User: The target is PRTRC system protein C from Halieaceae: MAKQLQRVFVAGRLRIEDEHPRLDAEAAWKRMSSRYPHLRRAIVHDGTVRGGVLEIPLETPPAKTNG
The starting antibody Fv is: VH: QVQLQQSGAELVKPGASVKISCKASGYTSTNYYINWVKQRPGKGLEWIGQILLLNGSTNYNGKFKGKATLTADKSSSTAYMQFSSLTSEDSAVYFCARQNLSSAYNFTYWGQGTTLTVSS VL: DIQMTQTTSSLSASLGDRVSISCRASQDIKKDLNWYQQKPDGTVKLLIHYADILRSGVPSRFSGSGFGTDYSLTITNLEQEDIATYFCQQYESDSYTFGAGTKLEIK

Here is the predicted structure of the unmutated complex.
């Protein structure tokens, strides 16, 4: 089995180590997201390798007015 | 939309070599493996090996070491599998399958398959 | 290598049926198991990863279950488009291995 790169979720300056390396990134984030309320509905992008680590961007979707 | 397009069917003689291609389109990243899988009728599926488009690193199923050689051209998003010293046991349909680094260990996108027939 | 056994090679069912396809590993694979569907024209797609996580876009009538050595894929309310061969695949070990497949046919 090839070694999987370590995965890190990235939102601005925040870096969160992946806790579910056996899952795809979207499923992994879904399981972790309750601890990060401001990122709960974040879009999970494909990662980019940087420094031997797969960095997976989290993007907050645009807010909608309730108005 | 991600698509994997494989080269066409091959009819070759025992002892020959063949090179099968798998071109990825609809996605520009190189952060993925191309896996190769053998399917013989009634025999299920066998994993041959994988190559990382990013840097060309490979992992092989031990059964296929020395038989299959995996290469890639990062600039054209194309992976290749070359077989040498072909025998009738190599007659099969061969698939390429894409495994994004973000997708852990699942083969999310598959090519259409390439039929290889080794016949005298 | 970890042996993956799908004891049923062919299964006949009627439209609207509920069917289950079994997959057994020769050792504990810790839910490191995927399910793939191969249509009659040869096209293959991923249905489920990690034993029970459904891929986005796969109909909810598909589900997976299991742990340890025993896993299953269940299709409820069978439709014509579900006619295919289904393969399990483990990724717990250093080398991926697949079951021999279960072909689903209409009576």
């Amino acid at each position: 089995m090839a070694k999987q790169l370590q995965r890190v979720f990235v939102a601005g300056r925040l870096r969160i180590e992946d806790e579910h390396p056996r899952l795809d990134a979207e499923a992994a984030w879904k399981r972790m997201s309750s601890r990060y309320p401001h990122l709960r509905r974040a879009i999970v992008h494909d990662g980019t390798v940087r420094g031997g680590v797969l960095e997976i961007p989290l993007e907050t979707p645009p807010a909608k007015t309730n108005g | 939309q991600v698509q994997l397009q494989q080269s066409g069917a091959e009819l070759v003689k025992p002892g020959a070599s063949v090179k099968i291609s798998c071109k990825a389109s609809g996605y520009t990243s190189t952060n993925y493996y191309i896996n190769w899988v053998k399917q013989r009728p009634g025999k299920g599926l066998e994993w041959i090996g994988q190559i990382l488009l990013l840097n060309g690193s490979t992992n092989y199923n031990g059964k296929f070491k020395g038989k299959a050689t995996l290469t890639a051209d990062k600039s054209s998003s194309t992976a290749y599998m070359q077989f040498s010293s072909l025998t009738s046991e190599d007659s099969a349909v061969y698939f390429c399958a894409r495994q994004n680094l973000s997708s852990a260990y699942n083969f999310t996108y598959w090519g259409q398959g390439t039929t290889l027939t080794v016949s005298s | 290598d970890i042996q993956m056994t799908q004891t049923t090679s062919s299964l006949s069912a009627s439209l609207g049926d509920r069917v289950s396809i079994s997959c057994r590993a020769s050792q504990d694979i810790k839910k490191d198991l995927n399910w793939y569907q191969q249509k009659p024209d040869g096209t293959v797609k991923l249905l489920i990863h990690y034993a029970d996580i459904l891929r986005s876009g796969v109909p909810s009538r598909f589900s997976g279950s299991g742990f340890g050595t025993d896993y299953s894929l269940t299709i409820t309310n069978l439709e014509q488009e579900d006619i295919a061969t289904y393969f399990c695949q483990q990724y717990e070990s250093d080398s991926y291995t697949f079951g021999a497949g279960t072909k689903l046919e209409i009576k």
Where do they meet?

Expert: The site includes the target's N-terminus, loops around Arg22 and Asp46, and strand residues Arg7, Val49 and Leu54. H: and L: mark the antibody's heavy and light chains, each numbered sequentially; unprefixed residues are the target's. All structures and binding outcomes here are computed, not measured. Each mutant is compared with the reference, the best design so far.

User: What does H:Ala104→Gly + L:Asp32→Trp do?

Expert: The modelled interface improves, and this mutant becomes the reference. In CDR-L1, L:Trp32 trades a salt bridge with Arg22 for packing against Arg22 and Leu23, whose hydrocarbon portions suit a broad ring. H:Gly104 in CDR-H3 only grazes the target, as alanine does. Either replacement could be responsible.

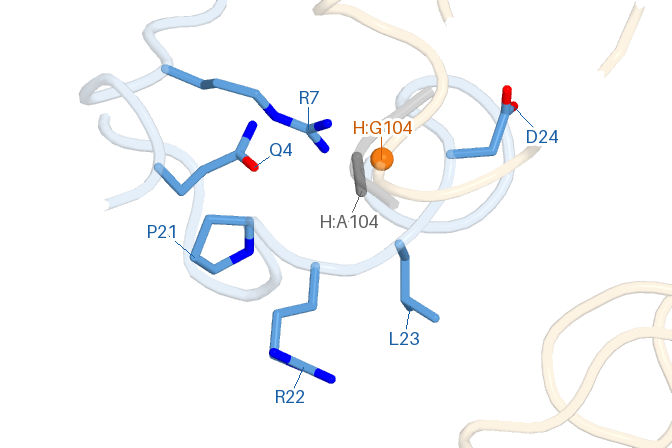
H:Ala104→Gly near Arg7 and Arg22–Asp24, with the old side chain gray, the new orange and target residues blue. In every panel, a dashed line is a polar contact in that particular model; the text follows the consensus of the predictions, so the two can differ.

User: And H:Asn106→Ala + L:Lys30→Asp + L:Trp32→Asp?

Expert: This is expected to be a much weaker binder. Both aspartates form salt bridges with Arg22, but position L:32 loses Leu23, and H:Ala106 loses a faint contact with Asp24. Charge pairing seems a poor substitute for the ring's packing.

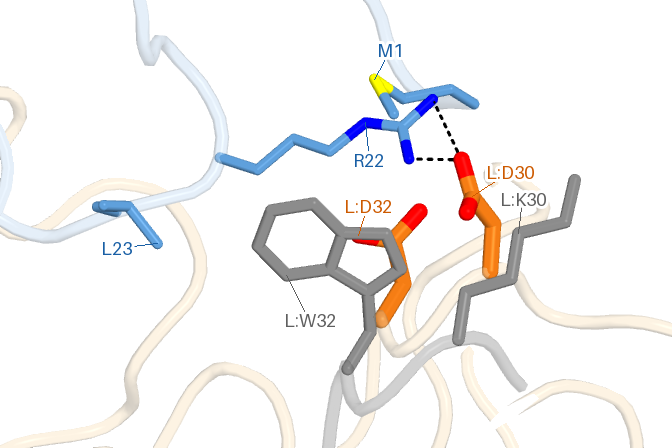
L:Trp32→Asp and L:Lys30→Asp with Arg22 and Leu23.

User: What about H:Asn55→Asp + H:Asn100→Arg + L:Ile53→Leu?

Expert: It is expected to be a stronger binder and becomes the reference. Where asparagine only brushes Asp46, the long, positive H:Arg100 packs against it and forms a salt bridge. That is the likeliest cause, since position H:55 has no steady contact and L:53 stays marginal.

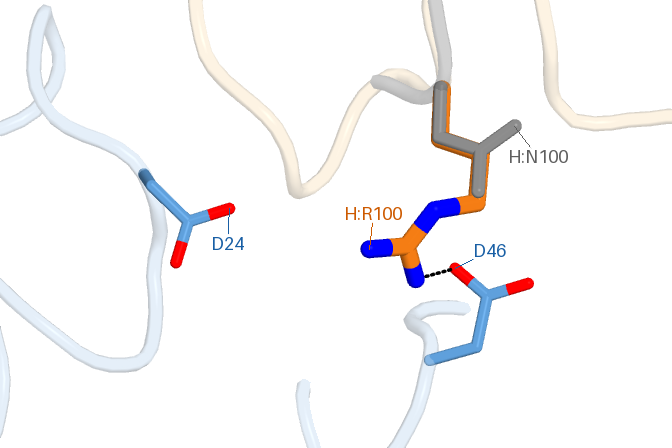
H:Asn100→Arg with Asp24 and Asp46.

User: H:Tyr33→Gln + H:Ser103→Lys + L:Tyr50→Val?

Expert: The modelled interface holds about level, so the reference stays. H:Gln33 gains a hydrogen bond to Lys3's backbone, H:Lys103 pairs with Glu26, and L:Val50 keeps the Leu23 contact. However, H:Tyr27 and H:Arg100 stop packing on Asp46, perhaps cancelling the gains.

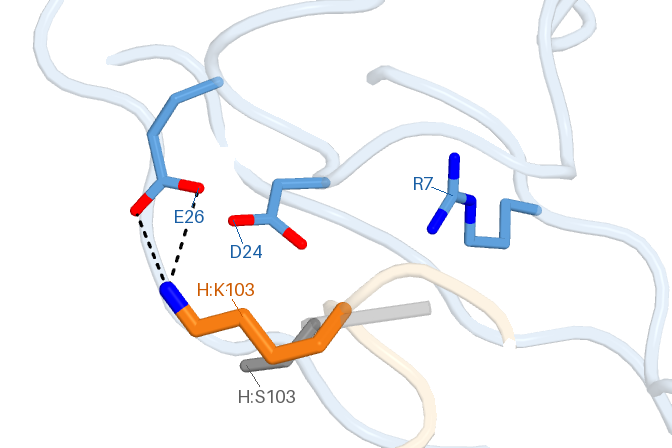
H:Ser103→Lys with Arg7, Asp24 and Glu26.

User: How does H:Leu54→Tyr + H:Ser102→Thr fare?

Expert: The modelled interface deteriorates. H:Thr102 keeps serine's hydrogen bonds to Arg7, Ala25 and Asp46, adding Asp46 packing and a bond to Gly47's backbone. In CDR-H2, H:Tyr54 packs on Val49 as leucine does. H:Tyr27 loses its Asp46 packing, but the contacts don't clearly explain the decline.

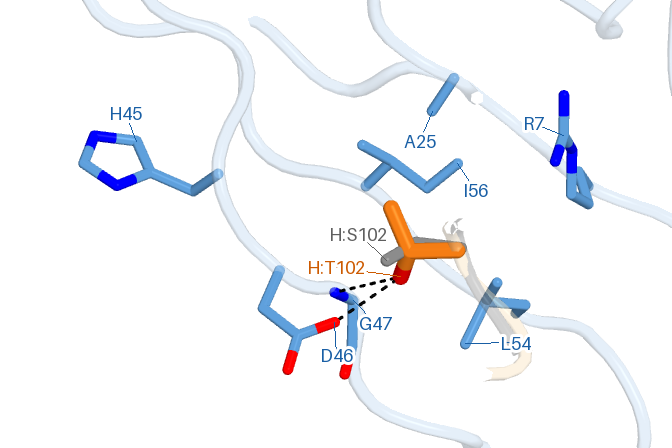
H:Ser102→Thr with Arg7, Ala25, Asp46 and Gly47.

User: H:Tyr33→Asp + L:Tyr91→Glu + L:Asp94→Trp?

Expert: A much weaker binder is expected, with no reliable placement on the target. In the reference, H:Tyr33 grazes Lys3, L:Tyr91 bonds to Arg22 through its backbone, and L:Asp94 packs on Met1. Exchanging aromatics for acids may disturb this surface, though no single cause can be identified.

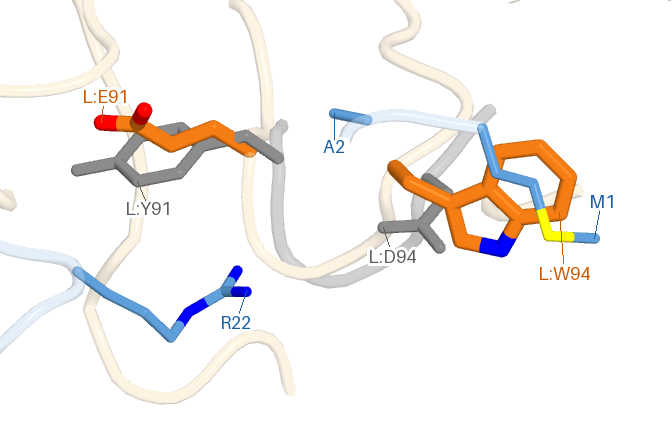
L:Tyr91→Glu and L:Asp94→Trp laid onto the reference pose, near Met1 and Arg22.

User: What happens with H:Arg100→Asn + H:Leu101→Ala + H:Gly104→Asn?

Expert: The modelled interface deteriorates sharply, leaving no trustworthy pose. The replacements remove the charge that pairs with Asp46, shorten the side chain resting on the target's Leu54, and add bulk at H:104. Any of these could unseat CDR-H3.

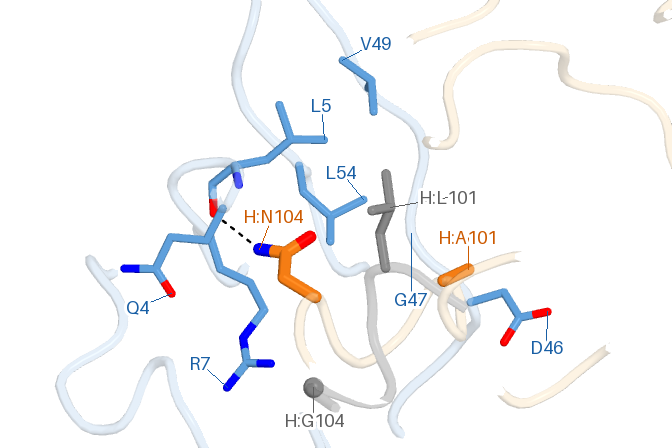
H:Gly104→Asn and H:Leu101→Ala with Arg7, Asp46 and the target's Leu54.

User: And H:Tyr27→Asn + H:Ser102→Gly + H:Gly104→Leu?

Expert: This mutant is expected to be a far weaker binder, and its position is uncertain. It discards the tyrosine and serine hydroxyls that hydrogen-bond to Asp46, while leucine may crowd the space beside Arg7 and Arg22.

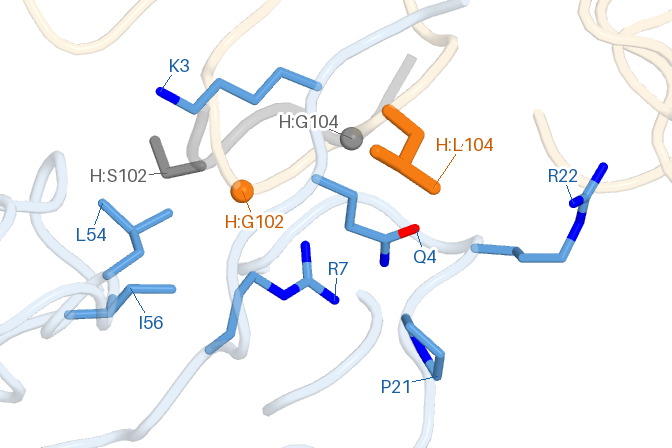
H:Ser102→Gly and H:Gly104→Leu with Gln4, Arg7 and Arg22.

User: H:Leu54→Phe + L:Trp32→Asp?

Expert: The modelled interface deteriorates greatly. H:Phe54 retains the Val49 contact, while L:Asp32 regains the Arg22 salt bridge but gives up Leu23. H:Arg100 also stops packing on Asp46. The repeated loss of Leu23 points toward tryptophan's value, though phenylalanine may contribute.

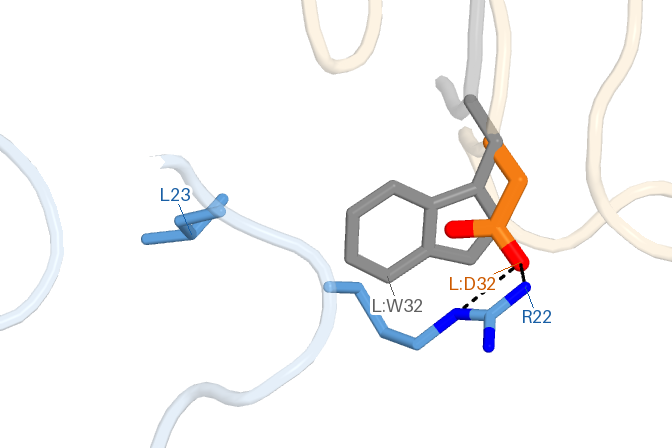
L:Trp32→Asp with Arg22 and Leu23.

User: What about H:Arg100→Asn + L:Trp32→Tyr + L:Leu53→Ile?

Expert: It is expected to be a much weaker binder. H:Asn100 loses the Asp46 salt bridge, and the smaller ring of L:Tyr32 covers Arg22 but not Leu23. Position L:53 remains peripheral, so the other replacements are likelier causes.

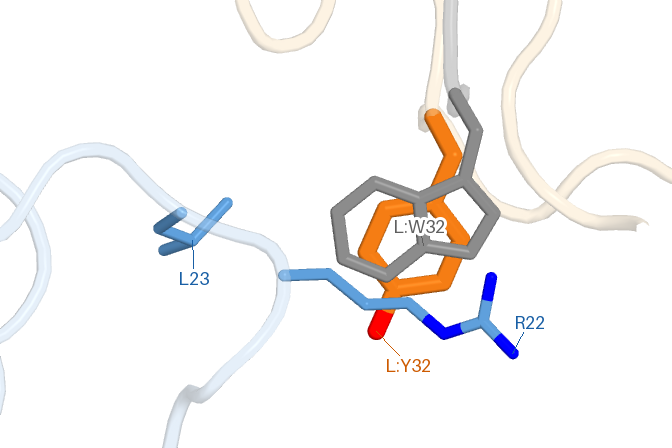
L:Trp32→Tyr with Arg22 and Leu23.

User: H:Tyr105→Glu + L:Tyr91→Arg + L:Asp94→Glu?

Expert: The modelled interface deteriorates severely, and the antibody shifts. H:Glu105 leaves Gln4 and Arg22 for a salt bridge with Arg7, while the altered CDR-L3 residues let go of Arg22 and Met1. Packing on the target's Val49 and Leu54 disappears too, which new charge pairs apparently cannot offset.

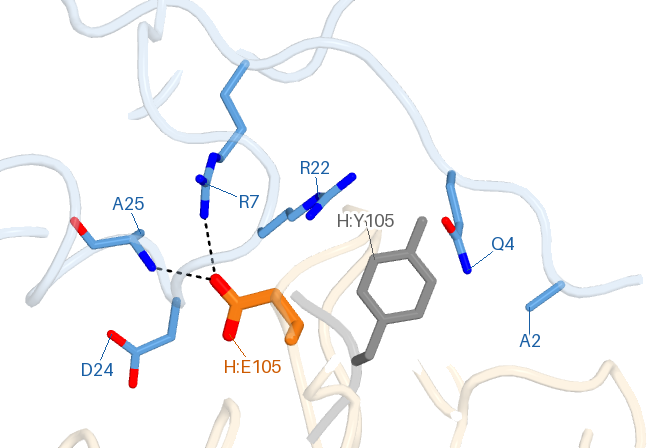
H:Tyr105→Glu with Gln4, Arg7, Arg22 and Asp24.

User: How about H:Asn31→Tyr + H:Ser103→Arg + H:Gly104→Arg?

Expert: A far weaker binder is expected. H:Tyr31 exchanges a hydrogen bond to Val49's backbone for packing. The arginines turn light contacts into salt bridges, H:Arg103 with Asp24 and Glu26, and H:Arg104 with Asp18. But H:Arg104 sits near the like-charged Arg7, and H:Leu54 and H:Leu101 lose their hydrophobic partners, suggesting that the bulk pries them away.

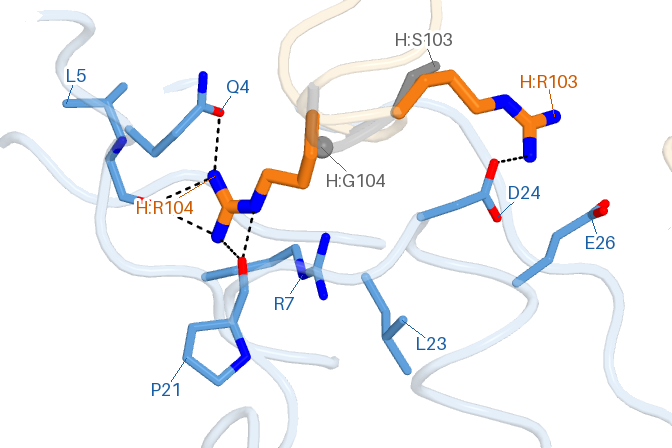
H:Gly104→Arg and H:Ser103→Arg with Arg7, Asp24 and Glu26.

User: H:Leu54→Tyr + H:Arg100→Asn + H:Asn106→Leu?

Expert: Here the modelled interface deteriorates substantially. H:Tyr54 keeps the Val49 contact and H:Leu106 now packs on Asp24, but H:Asn100 hardly reaches Asp46. Losing that salt bridge probably matters, as in the earlier mutants lacking it.

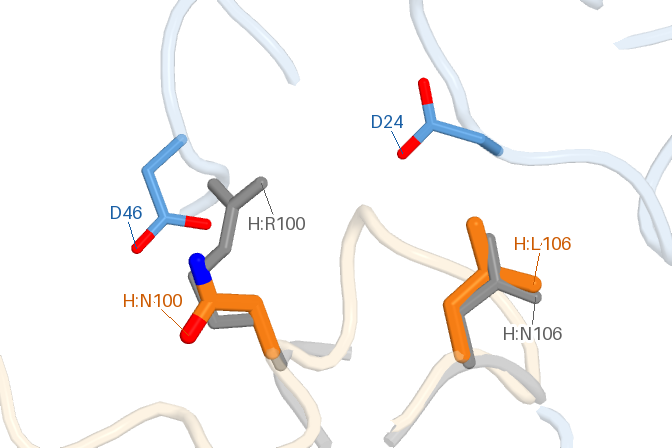
H:Arg100→Asn and H:Asn106→Leu with Asp24 and Asp46.

User: And H:Ser29→Arg + H:Tyr33→Phe + H:Ser102→Asn?

Expert: This is expected to be a weaker binder. H:Arg29 in CDR-H1 gains a salt bridge with Asp46, and H:Phe33 still just grazes Lys3. H:Asn102 exchanges serine's hydrogen bond to Asp46 for bonds to the His45 and Gly47 backbones. H:Arg100 stops packing on Asp46, so the newcomers may disrupt an already well-served residue.

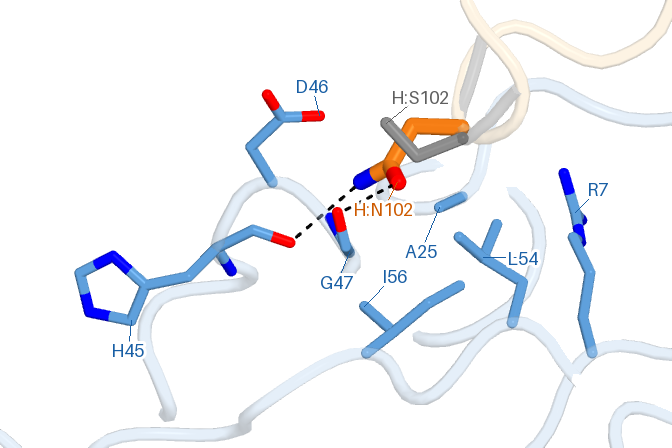
H:Ser102→Asn with His45, Asp46 and Gly47.

User: H:Tyr27→Asp + H:Ser102→Asn + H:Ser103→Ala?

Expert: The modelled interface deteriorates steeply. H:Asp27 loses tyrosine's packing and hydrogen bond with Asp46, plausibly because it is shorter and shares that residue's charge. H:Asn102 bonds to Asp46 here but loses Arg7, while H:Ala103 stays as marginal as serine.

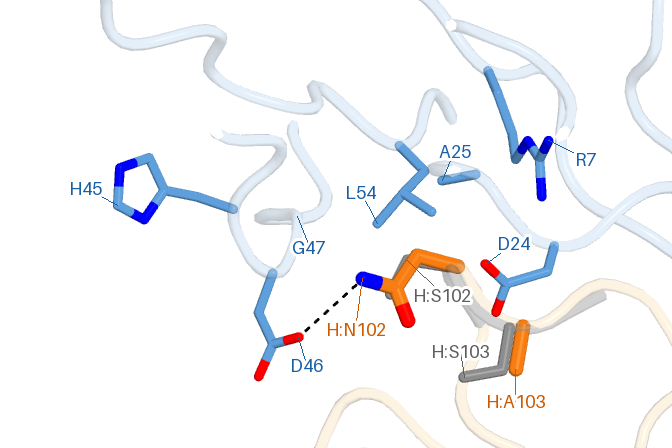
H:Ser102→Asn and H:Ser103→Ala with Arg7, Asp24 and Asp46.

User: What does H:Asn31→Ala + H:Ser102→Thr + L:Ser93→Gly do?

Expert: The modelled interface improves, making this the reference. H:Thr102 preserves serine's bonds, packs on Asp46 and bonds to Gly47's backbone, while H:Leu101 gains a backbone bond to Arg7. H:Ala31 gives up contacts with Thr48 and Val49's backbone, and L:Gly93 just brushes Met1. Threonine's earlier setback may therefore reflect its partner H:Tyr54, though neither mutant isolates it.

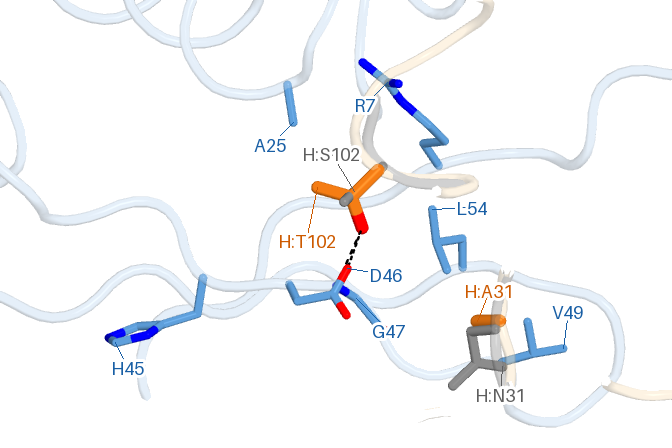
H:Ser102→Thr and H:Asn31→Ala with Arg7, Asp46, Gly47 and Val49.

User: H:Ser103→Asn + H:Gly104→Leu + L:Tyr96→Gly?

Expert: It is expected to be a much weaker binder, with a shifted pose. H:Asn103 gains a bond to Ala25's backbone and H:Leu104 moves onto Lys3 and Gln4. L:Gly96 forfeits tyrosine's packing on Met1, and H:Leu54 leaves Val49. Bulk at H:104 again looks disruptive.

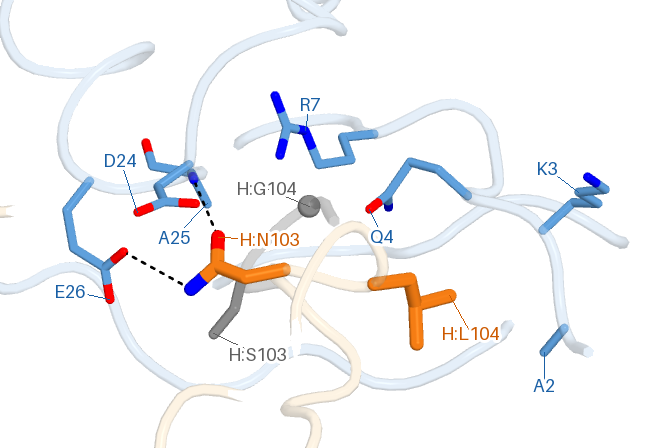
H:Ser103→Asn and H:Gly104→Leu with Lys3, Gln4 and Ala25.

User: Which design is best overall, and what does this target want?

Expert: The best carries H:Asn31→Ala + H:Asn55→Asp + H:Asn100→Arg + H:Ser102→Thr + H:Ala104→Gly + L:Asp32→Trp + L:Ile53→Leu + L:Ser93→Gly. It is expected to be a much stronger binder than the start, with a confidently modelled interface.

Its sequence is: VH: QVQLQQSGAELVKPGASVKISCKASGYTSTAYYINWVKQRPGKGLEWIGQILLLDGSTNYNGKFKGKATLTADKSSSTAYMQFSSLTSEDSAVYFCARQRLTSGYNFTYWGQGTTLTVSS VL: DIQMTQTTSSLSASLGDRVSISCRASQDIKKWLNWYQQKPDGTVKLLIHYADLLRSGVPSRFSGSGFGTDYSLTITNLEQEDIATYFCQQYEGDSYTFGAGTKLEIK

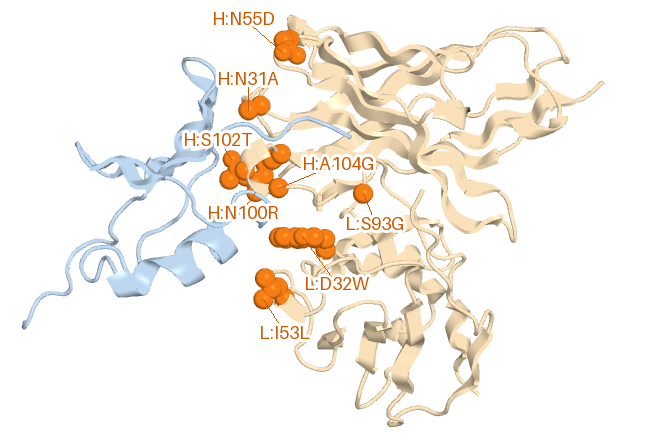
The final complex, target pale blue and binder pale orange, with side chains that differ from the start as orange spheres.

Because replacements come in groups, individual roles are inferred. The predictions favor surrounding Asp46 with arginine at H:100, tyrosine at H:27 and a small hydroxyl side chain at H:102, whose backbone also holds Arg7 and Ala25. They favor tryptophan at L:32 across Arg22 and Leu23, leucines at H:54 and H:101 against the target's Val49 and Leu54, and tyrosines at H:105, L:91 and L:96 around Met1. They argue against anything larger than alanine at H:104, and against adding salt bridges at the expense of this packing.